# Reading a Binder's Grip on Cytidylate Kinase

## The surface under the binder

What does this target offer a binder? Cytidylate kinase, here from an unclassified member of Candidatus Omnitrophota, passes phosphate from ATP to CMP. The surface covered is mostly helical. Val77, Leu81, Phe90, Met94, Leu119 and Phe194 make it greasy, Trp117 adds a broad aromatic ring, and charged residues such as Glu78, Lys116 and Glu187 sit among them.

Target sequence: METVKSLDAWNAYMDYQNHRMSADKQSAEERTSEPFVTISRQTGAGGITVGKKLVEFLRMYDRQANGPWTVFDDNLVEEVLREHHLPEKFETFMAEESAPELQDTIEELFGLHPSKWTLVHKTAETFMRLAHLGNVVLVGRGACVVTFKLPLGIHVRLVGSIEKRAAHLQKYYGIGEAQAITMIRSEDSAKRAFLKKYFNKEINDPLIYDFMINTDLVSYEDTARLIGEEILRRRRS

The binder is a 77-residue chain of three helices. Helix 1 runs beside Trp117 and Leu119, a loop and helix 2 approach Ser186, and helix 3 lies along the greasy patch.

Starting design: MSKKERRQELFEEVLDDMDELIELLDNDDDDDIDPDTIERLKEIREEAREEVAKSLDSPKAIVIVYLFAFRFLSVFF

This is the structural model for those sequences.
């Protein structure tokens, strides 16, 4: 089985989504809605790995999908930053302004809490645009809060013990246990504080997620399968 | 304003936002953020300045700015 790089998967996704939008306009049919997934995670709880495995599952088993699933995560971001040039469609998508129909939703998100940093607005706008296209897994960066009011989202939070999350980070970064624990506590505290202060949301509130999954007890592969099967189940309902 | 000037303006706004957020976190007694995390954010901000400066003459600068915004925000989101 051929391994697909994140940027290659993105290019196929954008080719399909651009073609789909052109076909919808020509047919004068309403735009079809497609599901999307957001993954929030405690630092070290496996969000990138689960996201990758979920896309692999959905590409294989989601027969009703209007196009390939992709993941938007740190791997895609880092892969693009290492490239000498950008694919034209990636560059065009990232540089475009949001469609007018999304602007009211963006204003509603930020209008009740008027702290208005451009970098936060641009990130939220990108996530709303991707979620609106659908067939995408969005990892981190407040995606669940930003996209909460959009239809057909499945919002997931991954949690685990600090011991297993620290062990994961030690292996991944080649750092000591004390440094891994400090990193976990600081980053999780920063994520919680920022979400509360600027979006008035509690990151650990179970009511903002469809699933909260303990990856100490549910393997990354089984976690991805659980989420993917729920997508398939909702398509049948 | 030219498209290059608009890109430069966006870039400066994003860098200023990063600086403001770093200062807010570094000085916020209610949210005890580890100094190593603050240093990592400063490194991301400096890398953003360096990489965008290489591409300012190009529409790519906007995308690079957004990618660094995503990387920067990954610490908080």
């Amino acid at each position: 089985m051929e391994t697909v790089k994140s940027l290659d998967a993105w290019n196929a996704y954008m080719d399909y989504q651009n073609h789909r939008m052109s076909a919808d306009k020509q047919s004068a049919e309403e735009r079809t809605s497609e599901p999307f997934v957001t993954i929030s995670r405690q630092t070290g709880a496996g969000g990138i790995t689960v996201g990758k495995k979920l896309v692999e599952f959905l590409r294989m088993y989601d027969r009703q999908a209007n196009g390939p699933w992709t993941v938007f995560d740190d791997n895609l971001v880092e892969e693009v930053l290492r490239e000498h040039h950008l694919p034209e469609k990636f560059e065009t998508f990232m540089a475009e302004e949001s469609a007018p129909e999304l602007q009211d939703t963006i204003e509603e998100l930020f209008g009740l809490h008027p702290s208005k940093w451009t970098l936060v607005h641009k990130t939220a706008e990108t996530f709303m645009r991707l979620a609106h296209l659908g067939n995408v897994v969005l990892v981190g960066r407040g995606a669940c809060v930003v996209t909460f009011k959009l239809p057909l989202g499945i919002h997931v939070r991954l949690v685990g013990s600090i011991e297993k999350r620290a062990a994961h980070l030690q292996k991944y970064y080649g750092i000591g246990e004390a440094q891994a624990i400090t990193m976990i506590r600081s980053e999780d505290s920063a994520k919680r504080a920022f979400l509360k202060k600027y979006f008035n949301k509690e990151i650990n509130d179970p009511l903002i997620y469809d699933f909260m999954i303990n990856t100490d007890l549910v393997s990354y592969e089984d976690t991805a399968r659980l989420i993917g099967e729920e997508i398939l189940r909702r398509r049948r309902s | 304003m030219s498209k290059k000037e608009r890109r430069q303006e966006l870039f400066e706004e994003v860098l200023d936002d990063m600086d403001e957020l770093i200062e807010l976190l570094d000085n916020d007694d209610d949210d005890d953020i580890d100094p190593d995390t603050i240093e990592r954010l400063k490194e991301i901000r400096e890398e953003a300045r360096e990489e965008v400066a290489k591409s300012l003459d190009s529409p790519k600068a906007i995308v690079i700015v957004y990618l660094f915004a995503f990387r920067f925000l990954s610490v908080f989101f």

No binding has been measured: the complexes are computer models, and each variant is judged by how good its modelled interface looks. A variant becomes the incumbent only if it is predicted to bind better; otherwise its replacements are dropped.

## Helix 2 and the greasy face of helix 3

Take two replacements together, R40A and F72L. In the starting design, binder Arg40 forms a salt bridge with target Glu187, and binder Phe72 rests on target Leu119. True or false: the R40A and F72L variant is predicted to bind the target less tightly than the incumbent does? True, and by a wide margin. Neither Ala40 nor Leu72 keeps a steady contact with the target. Lost charge pairing and lost aromatic bulk may both matter, but the pair can't be separated.

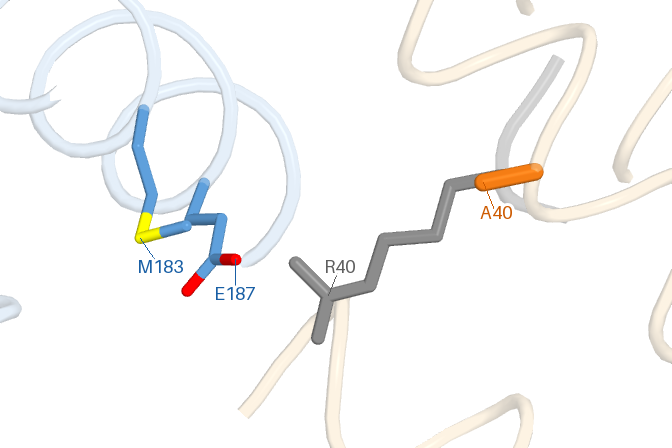
Close-up of R40A near target Met183 and Glu187, with the old side chain in gray, the new one in orange and the target's residues in blue. These views use one predicted model apiece and draw its polar contacts as dashes; only those that persist from model to model count as bonds in the text.

Now F70M, on helix 3. Binder Phe70 touches target Phe72, Met94, Thr123, Thr126, Phe127 and Arg141, and its backbone hydrogen-bonds to Arg141. Is the F70M variant a stronger binder? No, it is expected to bind about as well, so the incumbent stays. Met70 gives up Phe127 and the packing on Arg141 but keeps the other contacts and the backbone bond. Methionine is also large and greasy, which probably explains the tie.

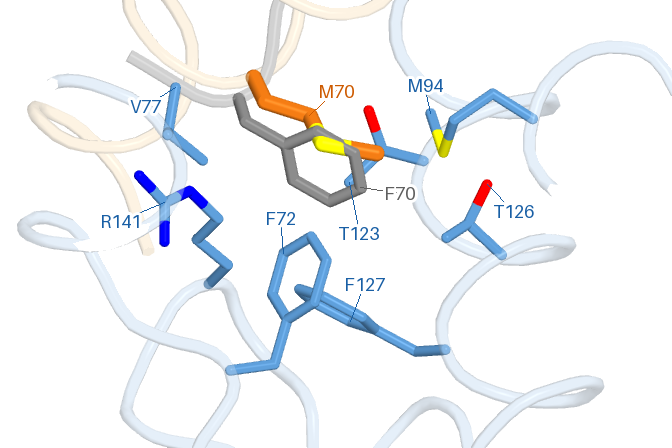
Close-up of F70M among target Phe72, Val77, Met94, Thr123, Thr126, Phe127 and Arg141.

What about V63M, further back on the same helix? Binder Val63 sits against target Leu86, Phe90, Glu91 and Met94. In what direction, if any, would V63M move the predicted binding? Downward. Met63 still meets Leu86, Phe90 and Glu91 but loses Met94. Perhaps the longer side chain fits this spot less well than compact valine.

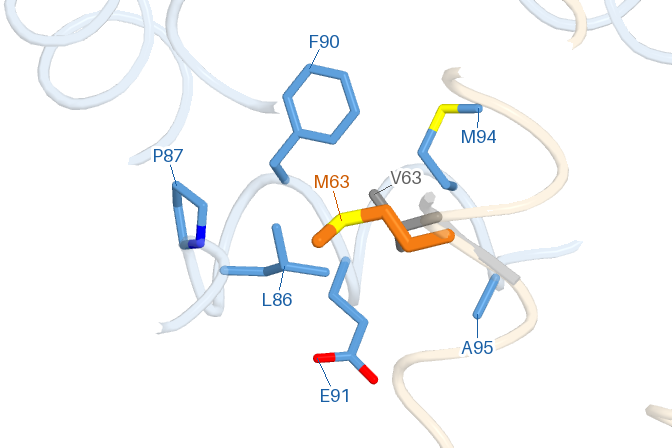
Close-up of V63M beside target Leu86, Phe90, Glu91 and Met94.

Next comes L73R. Binder Leu73 packs against target Leu119, Val120 and Thr123. Forgive my English, but after the L73R mutation, is the predicted binding going down? Yes, it goes down, and steeply. The model no longer places Arg73 with confidence, so no new contacts can be read. A likely reason is that a charged side chain is poorly suited to a greasy spot.

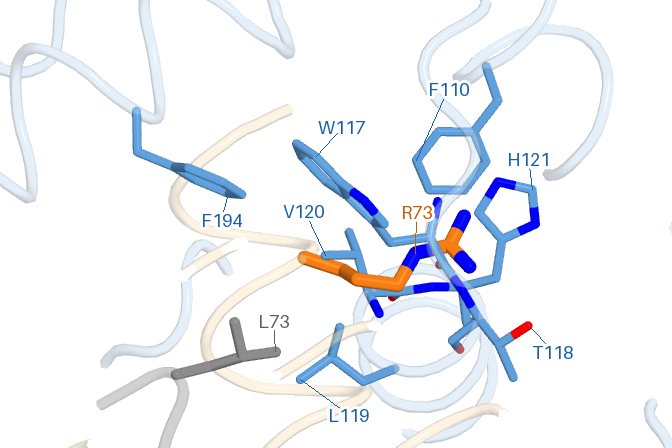
Close-up of L73R, laid onto the earlier design's pose, near target Leu119, Val120 and Phe194.

## Along helix 3 to the chain's end

One step along is S74M. Binder Ser74 makes only glancing contact with target Asp74, Arg141 and Lys191. Does the S74M variant hold on to the target more tightly? Seemingly yes, by prediction, and it becomes the incumbent. Met74 now packs against target Asp74 and Phe127; a longer, greasier side chain plausibly covers surface that serine leaves open. Notice that Arg40's salt bridge with Glu187 disappears here, yet the prediction improves.

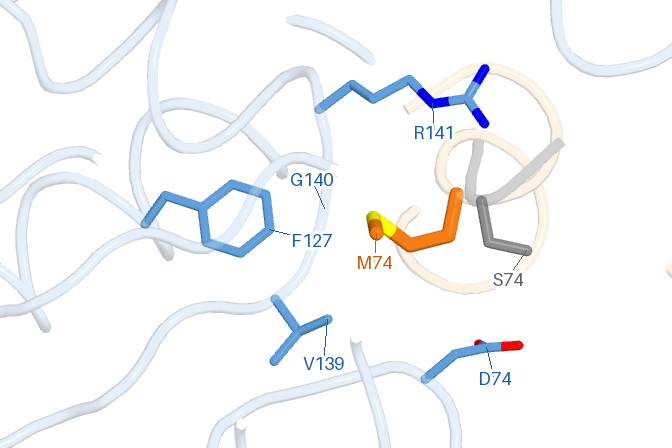
Close-up of S74M beside target Asp74, Phe127 and Arg141.

Consider Y66H. Binder Tyr66 lies against target Met94 and Lys122. True or false: the Y66H variant is predicted to bind less tightly than the incumbent? True, it binds less tightly. His66 touches the same two residues, so its own contacts don't explain the drop. Elsewhere, binder Phe77 loses its backbone bond to Gly142 and its packing on Val146.

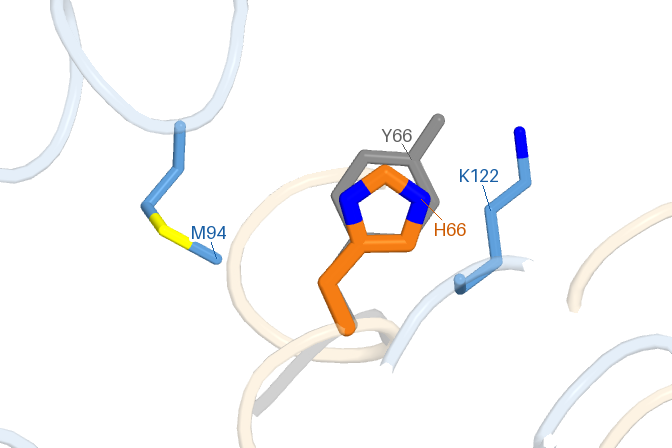
Close-up of Y66H beside target Met94 and Lys122.

Two replacements arrive together: V63I and F77L. Binder Val63 touches target Leu86, Glu91 and Met94. Phe77, the last residue, packs on Phe127, Gly142, Val146, Phe194, Leu195 and Phe199, with backbone bonds to Arg141 and Gly142. Is this double variant a stronger binder? No, it's predicted to be weaker. Ile63 keeps its neighbors and adds Ala95, while Leu77 retains only Phe194, Leu195 and the bond to Arg141. The smaller, non-aromatic side chain at 77 is the likelier culprit, though the two were not tested apart.

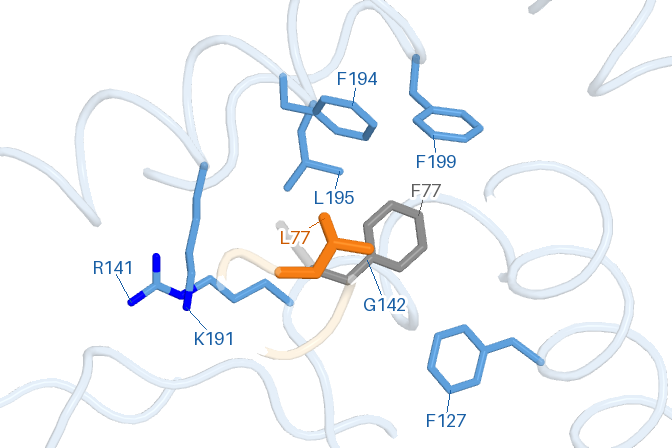
Close-up of F77L among target Phe127, Gly142, Phe194, Leu195 and Phe199.

Then R71Y. Binder Arg71 packs on target Val77 and Leu81, close to Glu78. In what direction would R71Y move the predicted binding? Downward, and far. Yet Tyr71 keeps Val77 and Leu81, and gains packing and a hydrogen bond with Glu78. The contact list alone would mislead us here; perhaps the loss of a positive charge beside acidic Glu78 costs more than the new bond returns.

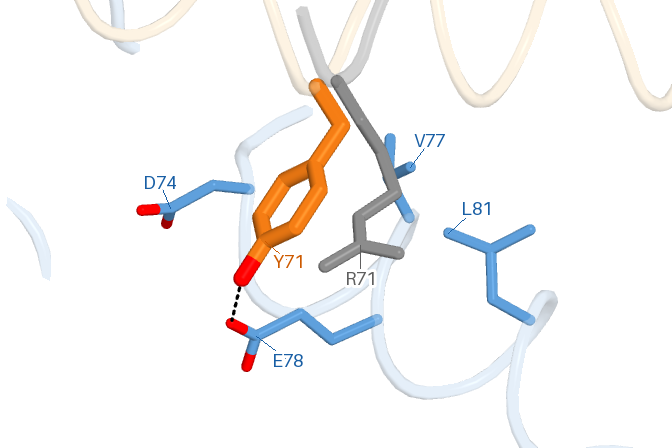
Close-up of R71Y beside target Asp74, Val77, Glu78 and Leu81.

## Helix 1 and the middle of helix 3

Another pair: E20S and K60M. On helix 1, binder Glu20 forms a salt bridge with target Lys116; on helix 3, Lys60 packs on Leu86. Excuse my English again: after E20S and K60M, is the predicted binding going down? Yes, it goes down. Ser20 packs on Trp117 but has no charge to pair with Lys116, while Met60 still rests on Leu86. The lost salt bridge is a reasonable suspect, not a proven one, since both changes came at once.

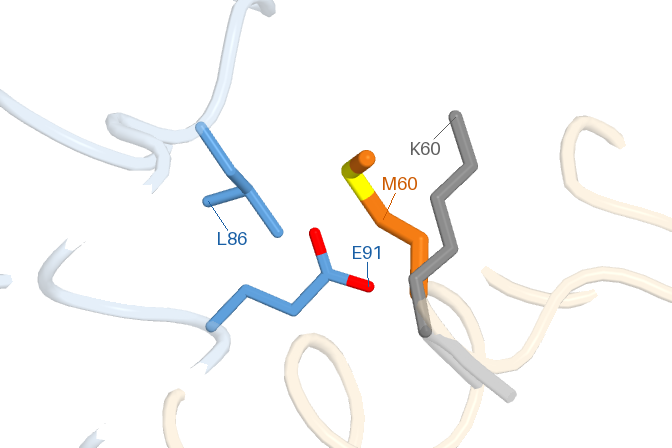
Close-up of K60M beside target Leu86 and Glu91.

What of D17Y, also on helix 1? Binder Asp17 packs on target Trp117 and Leu119, and its side chain hydrogen-bonds to the backbone of Thr118 and Leu119. Does the D17Y variant hold on more tightly? Seemingly not; its predicted grip loosens badly. Tyr17 has no reliable placement in the model. The bulky ring probably can't stand in for a small, acidic side chain at this spot.

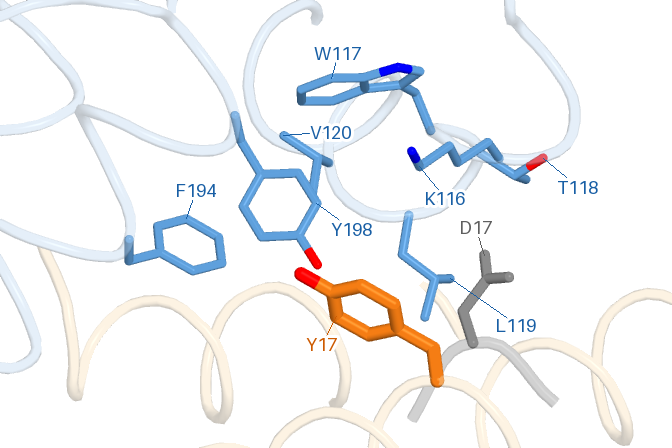
Close-up of D17Y near target Trp117, Thr118 and Leu119.

Back on helix 3, K60R and L67Q come together. Binder Lys60 packs on target Leu86, and Leu67 sits among Val77, Leu81 and Phe90. True or false: this variant is predicted to bind less tightly than the incumbent? True, much less tightly. Neither new side chain is placed with confidence. Polar glutamine in a greasy setting is a likely cause, but K60R was not tested alone.

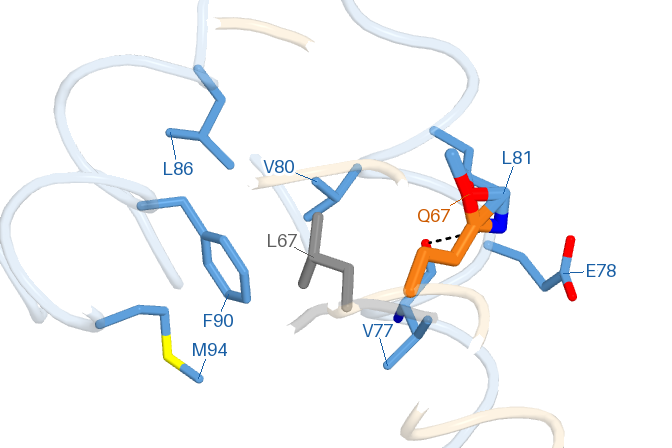
Close-up of L67Q among target Val77, Leu81 and Phe90.

## The loop, then helix 1 again

Now D34H with F72M. In the loop, the backbone of binder Asp34 hydrogen-bonds to target Ser186; on helix 3, Phe72 packs on Leu119. Is the variant a stronger binder? No, it's predicted to be weaker. The backbone of His34 keeps its bond, whereas Met72 has no steady contact with the target. That points toward position 72, though the pairing leaves doubt.

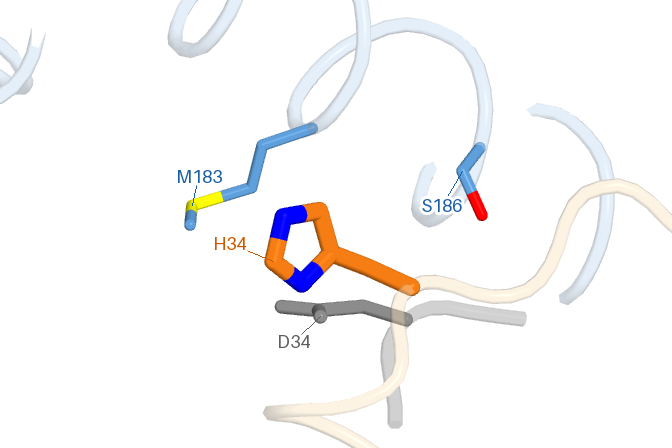
Close-up of D34H beside target Met183 and Ser186.

Turn to L21S. Binder Leu21 packs on target Trp117 and Leu119. In what direction would L21S move the predicted binding? Downward. Ser21 still touches Trp117 but loses Leu119, probably because it is shorter and more polar.

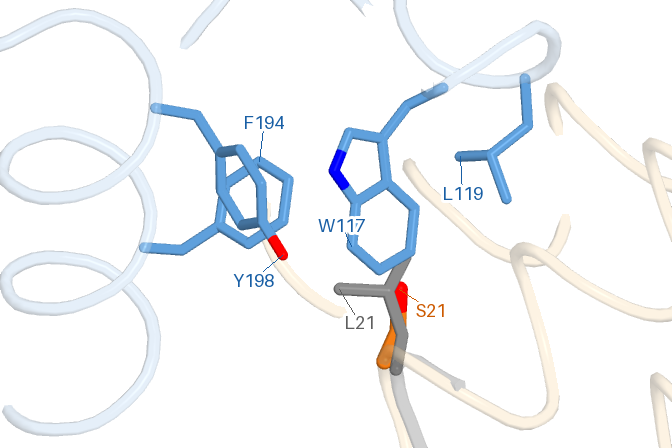
Close-up of L21S beside target Trp117 and Leu119.

Would a small but greasy residue do instead? With L21A, the starting contacts are the same, Trp117 and Leu119. Pardon the English, but is the predicted binding going down after this mutation? Yes, it goes down. Ala21 also keeps Trp117 and loses Leu119, so leucine's size seems to matter here, not only its greasiness.

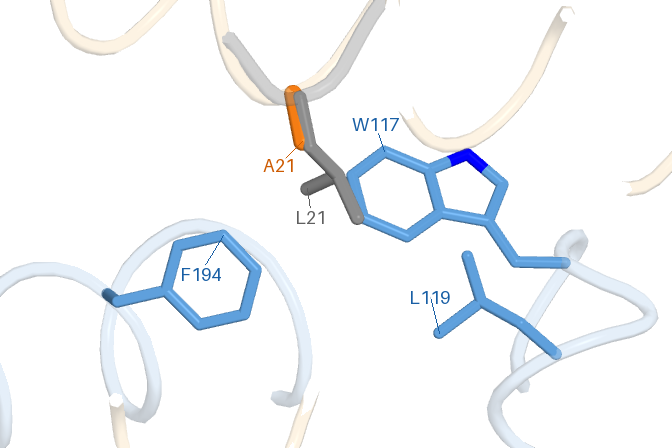
Close-up of L21A beside target Trp117 and Leu119.

E13R and M18L change helix 1 twice. Binder Glu13 hydrogen-bonds to target Thr118 and packs on it; Met18 has only a faint contact with Leu119. Does this variant hold on more tightly? Seemingly not; its predicted grip loosens greatly. Neither Arg13 nor Leu18 is placed with confidence. Reversing the charge at 13 may be what hurts, but the two changes can't be told apart.

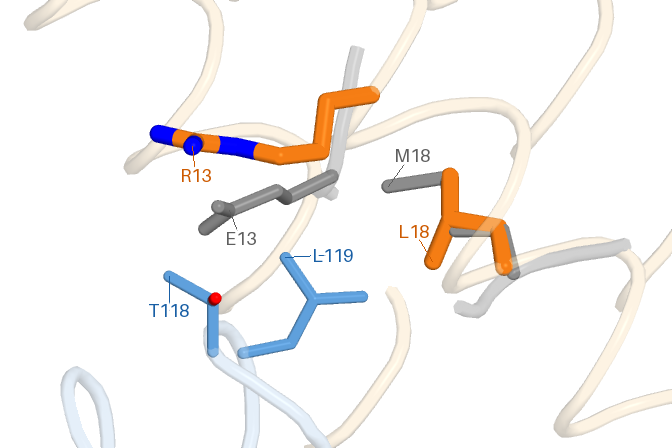
Close-up of E13R and M18L beside target Thr118 and Leu119.

## From the loop to the far end of helix 3

I33Y joins F76L. Binder Ile33, in the loop, packs on target Ala190; Phe76, near the end of helix 3, packs on Phe194. True or false: this variant is predicted to bind less tightly than the incumbent? False; it binds more tightly, and it becomes the incumbent. Tyr33 packs on Ala190 and Ala193, and its side chain hydrogen-bonds to the backbone of Phe194. Leu76 still meets Phe194. Nearby, binder Asp32 gains a backbone bond to Ser189, and Arg40 pairs with Glu78. Tyrosine's mix of ring and polar group is an attractive explanation, but the pair shares the credit.

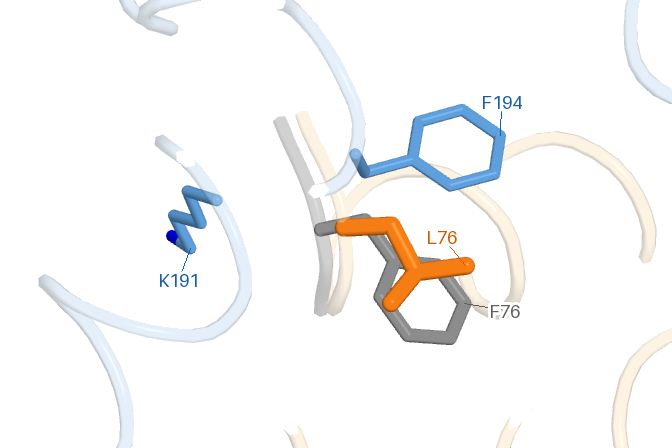
Close-up of F76L beside target Lys191 and Phe194.

Finally, L24E with F77M. Binder Leu24 packs on target Trp117, and Phe77 has the broad contacts and two backbone bonds described earlier. Is this variant a stronger binder? No, it's predicted to be weaker, so the incumbent stands. Glu24 trades Trp117 for a hydrogen bond to Tyr198. Met77 keeps both backbone bonds but loses Phe127 and Val146. Lost greasy contact at either site could be responsible.

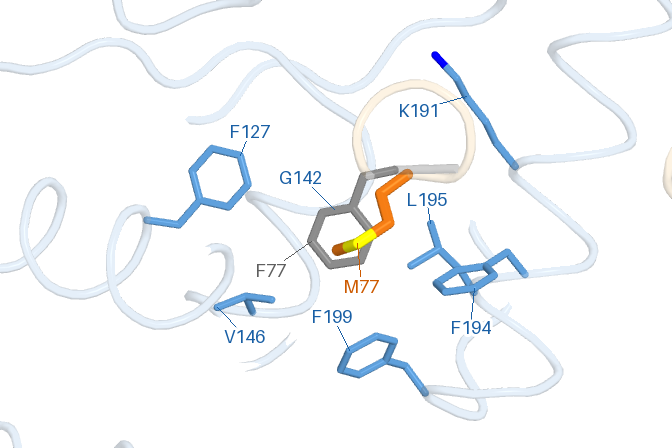
Close-up of F77M among target Phe127, Gly142, Val146, Phe194, Leu195 and Phe199.

## What this target wants from a binder

The best design overall carries S74M, I33Y and F76L, and is predicted to bind far better than the starting one.

Final design: MSKKERRQELFEEVLDDMDELIELLDNDDDDDYDPDTIERLKEIREEAREEVAKSLDSPKAIVIVYLFAFRFLMVLF

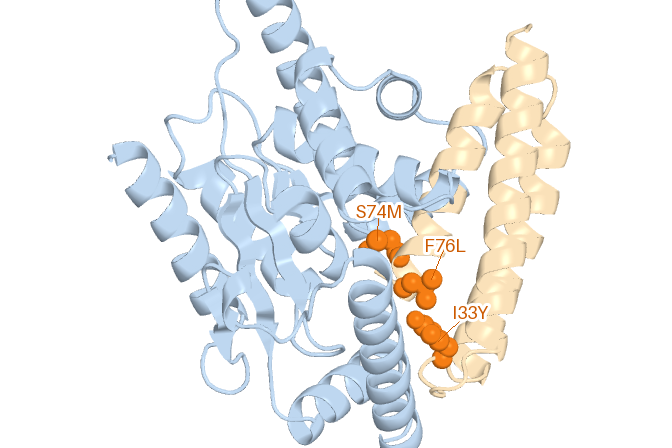
The whole final complex, with the target in pale blue, the binder in pale orange, and the side chains that differ from the start as orange spheres.

So what do the predictions favor? Along helix 3, they favor greasy side chains facing the greasy patch. Leu73 should not become charged, and Leu67 probably should not become polar. Position 70 accepts phenylalanine or methionine about equally, and methionine at 74 helps. Valine at 63 beats methionine; isoleucine there was never tested alone. Phenylalanine looks preferable at 72 and 77, although every replacement at those positions came with a partner. Tyr66 is better kept than changed to histidine.

On helix 1, Leu21 needs its full size to reach Leu119, and Asp17 suits the backbone of Thr118 and Leu119. Acidic residues at 13 and 20, and leucine at 24, look worth keeping, with the doubt that paired changes bring. In the loop, tyrosine at 33 is promising, alongside leucine at 76.

Charge deserves care too: Arg71 beside Glu78 is favored over tyrosine, even though tyrosine makes more listed contacts. What should a designer avoid? Charge in greasy places, shortened side chains where reach matters, and trust in contact counts alone.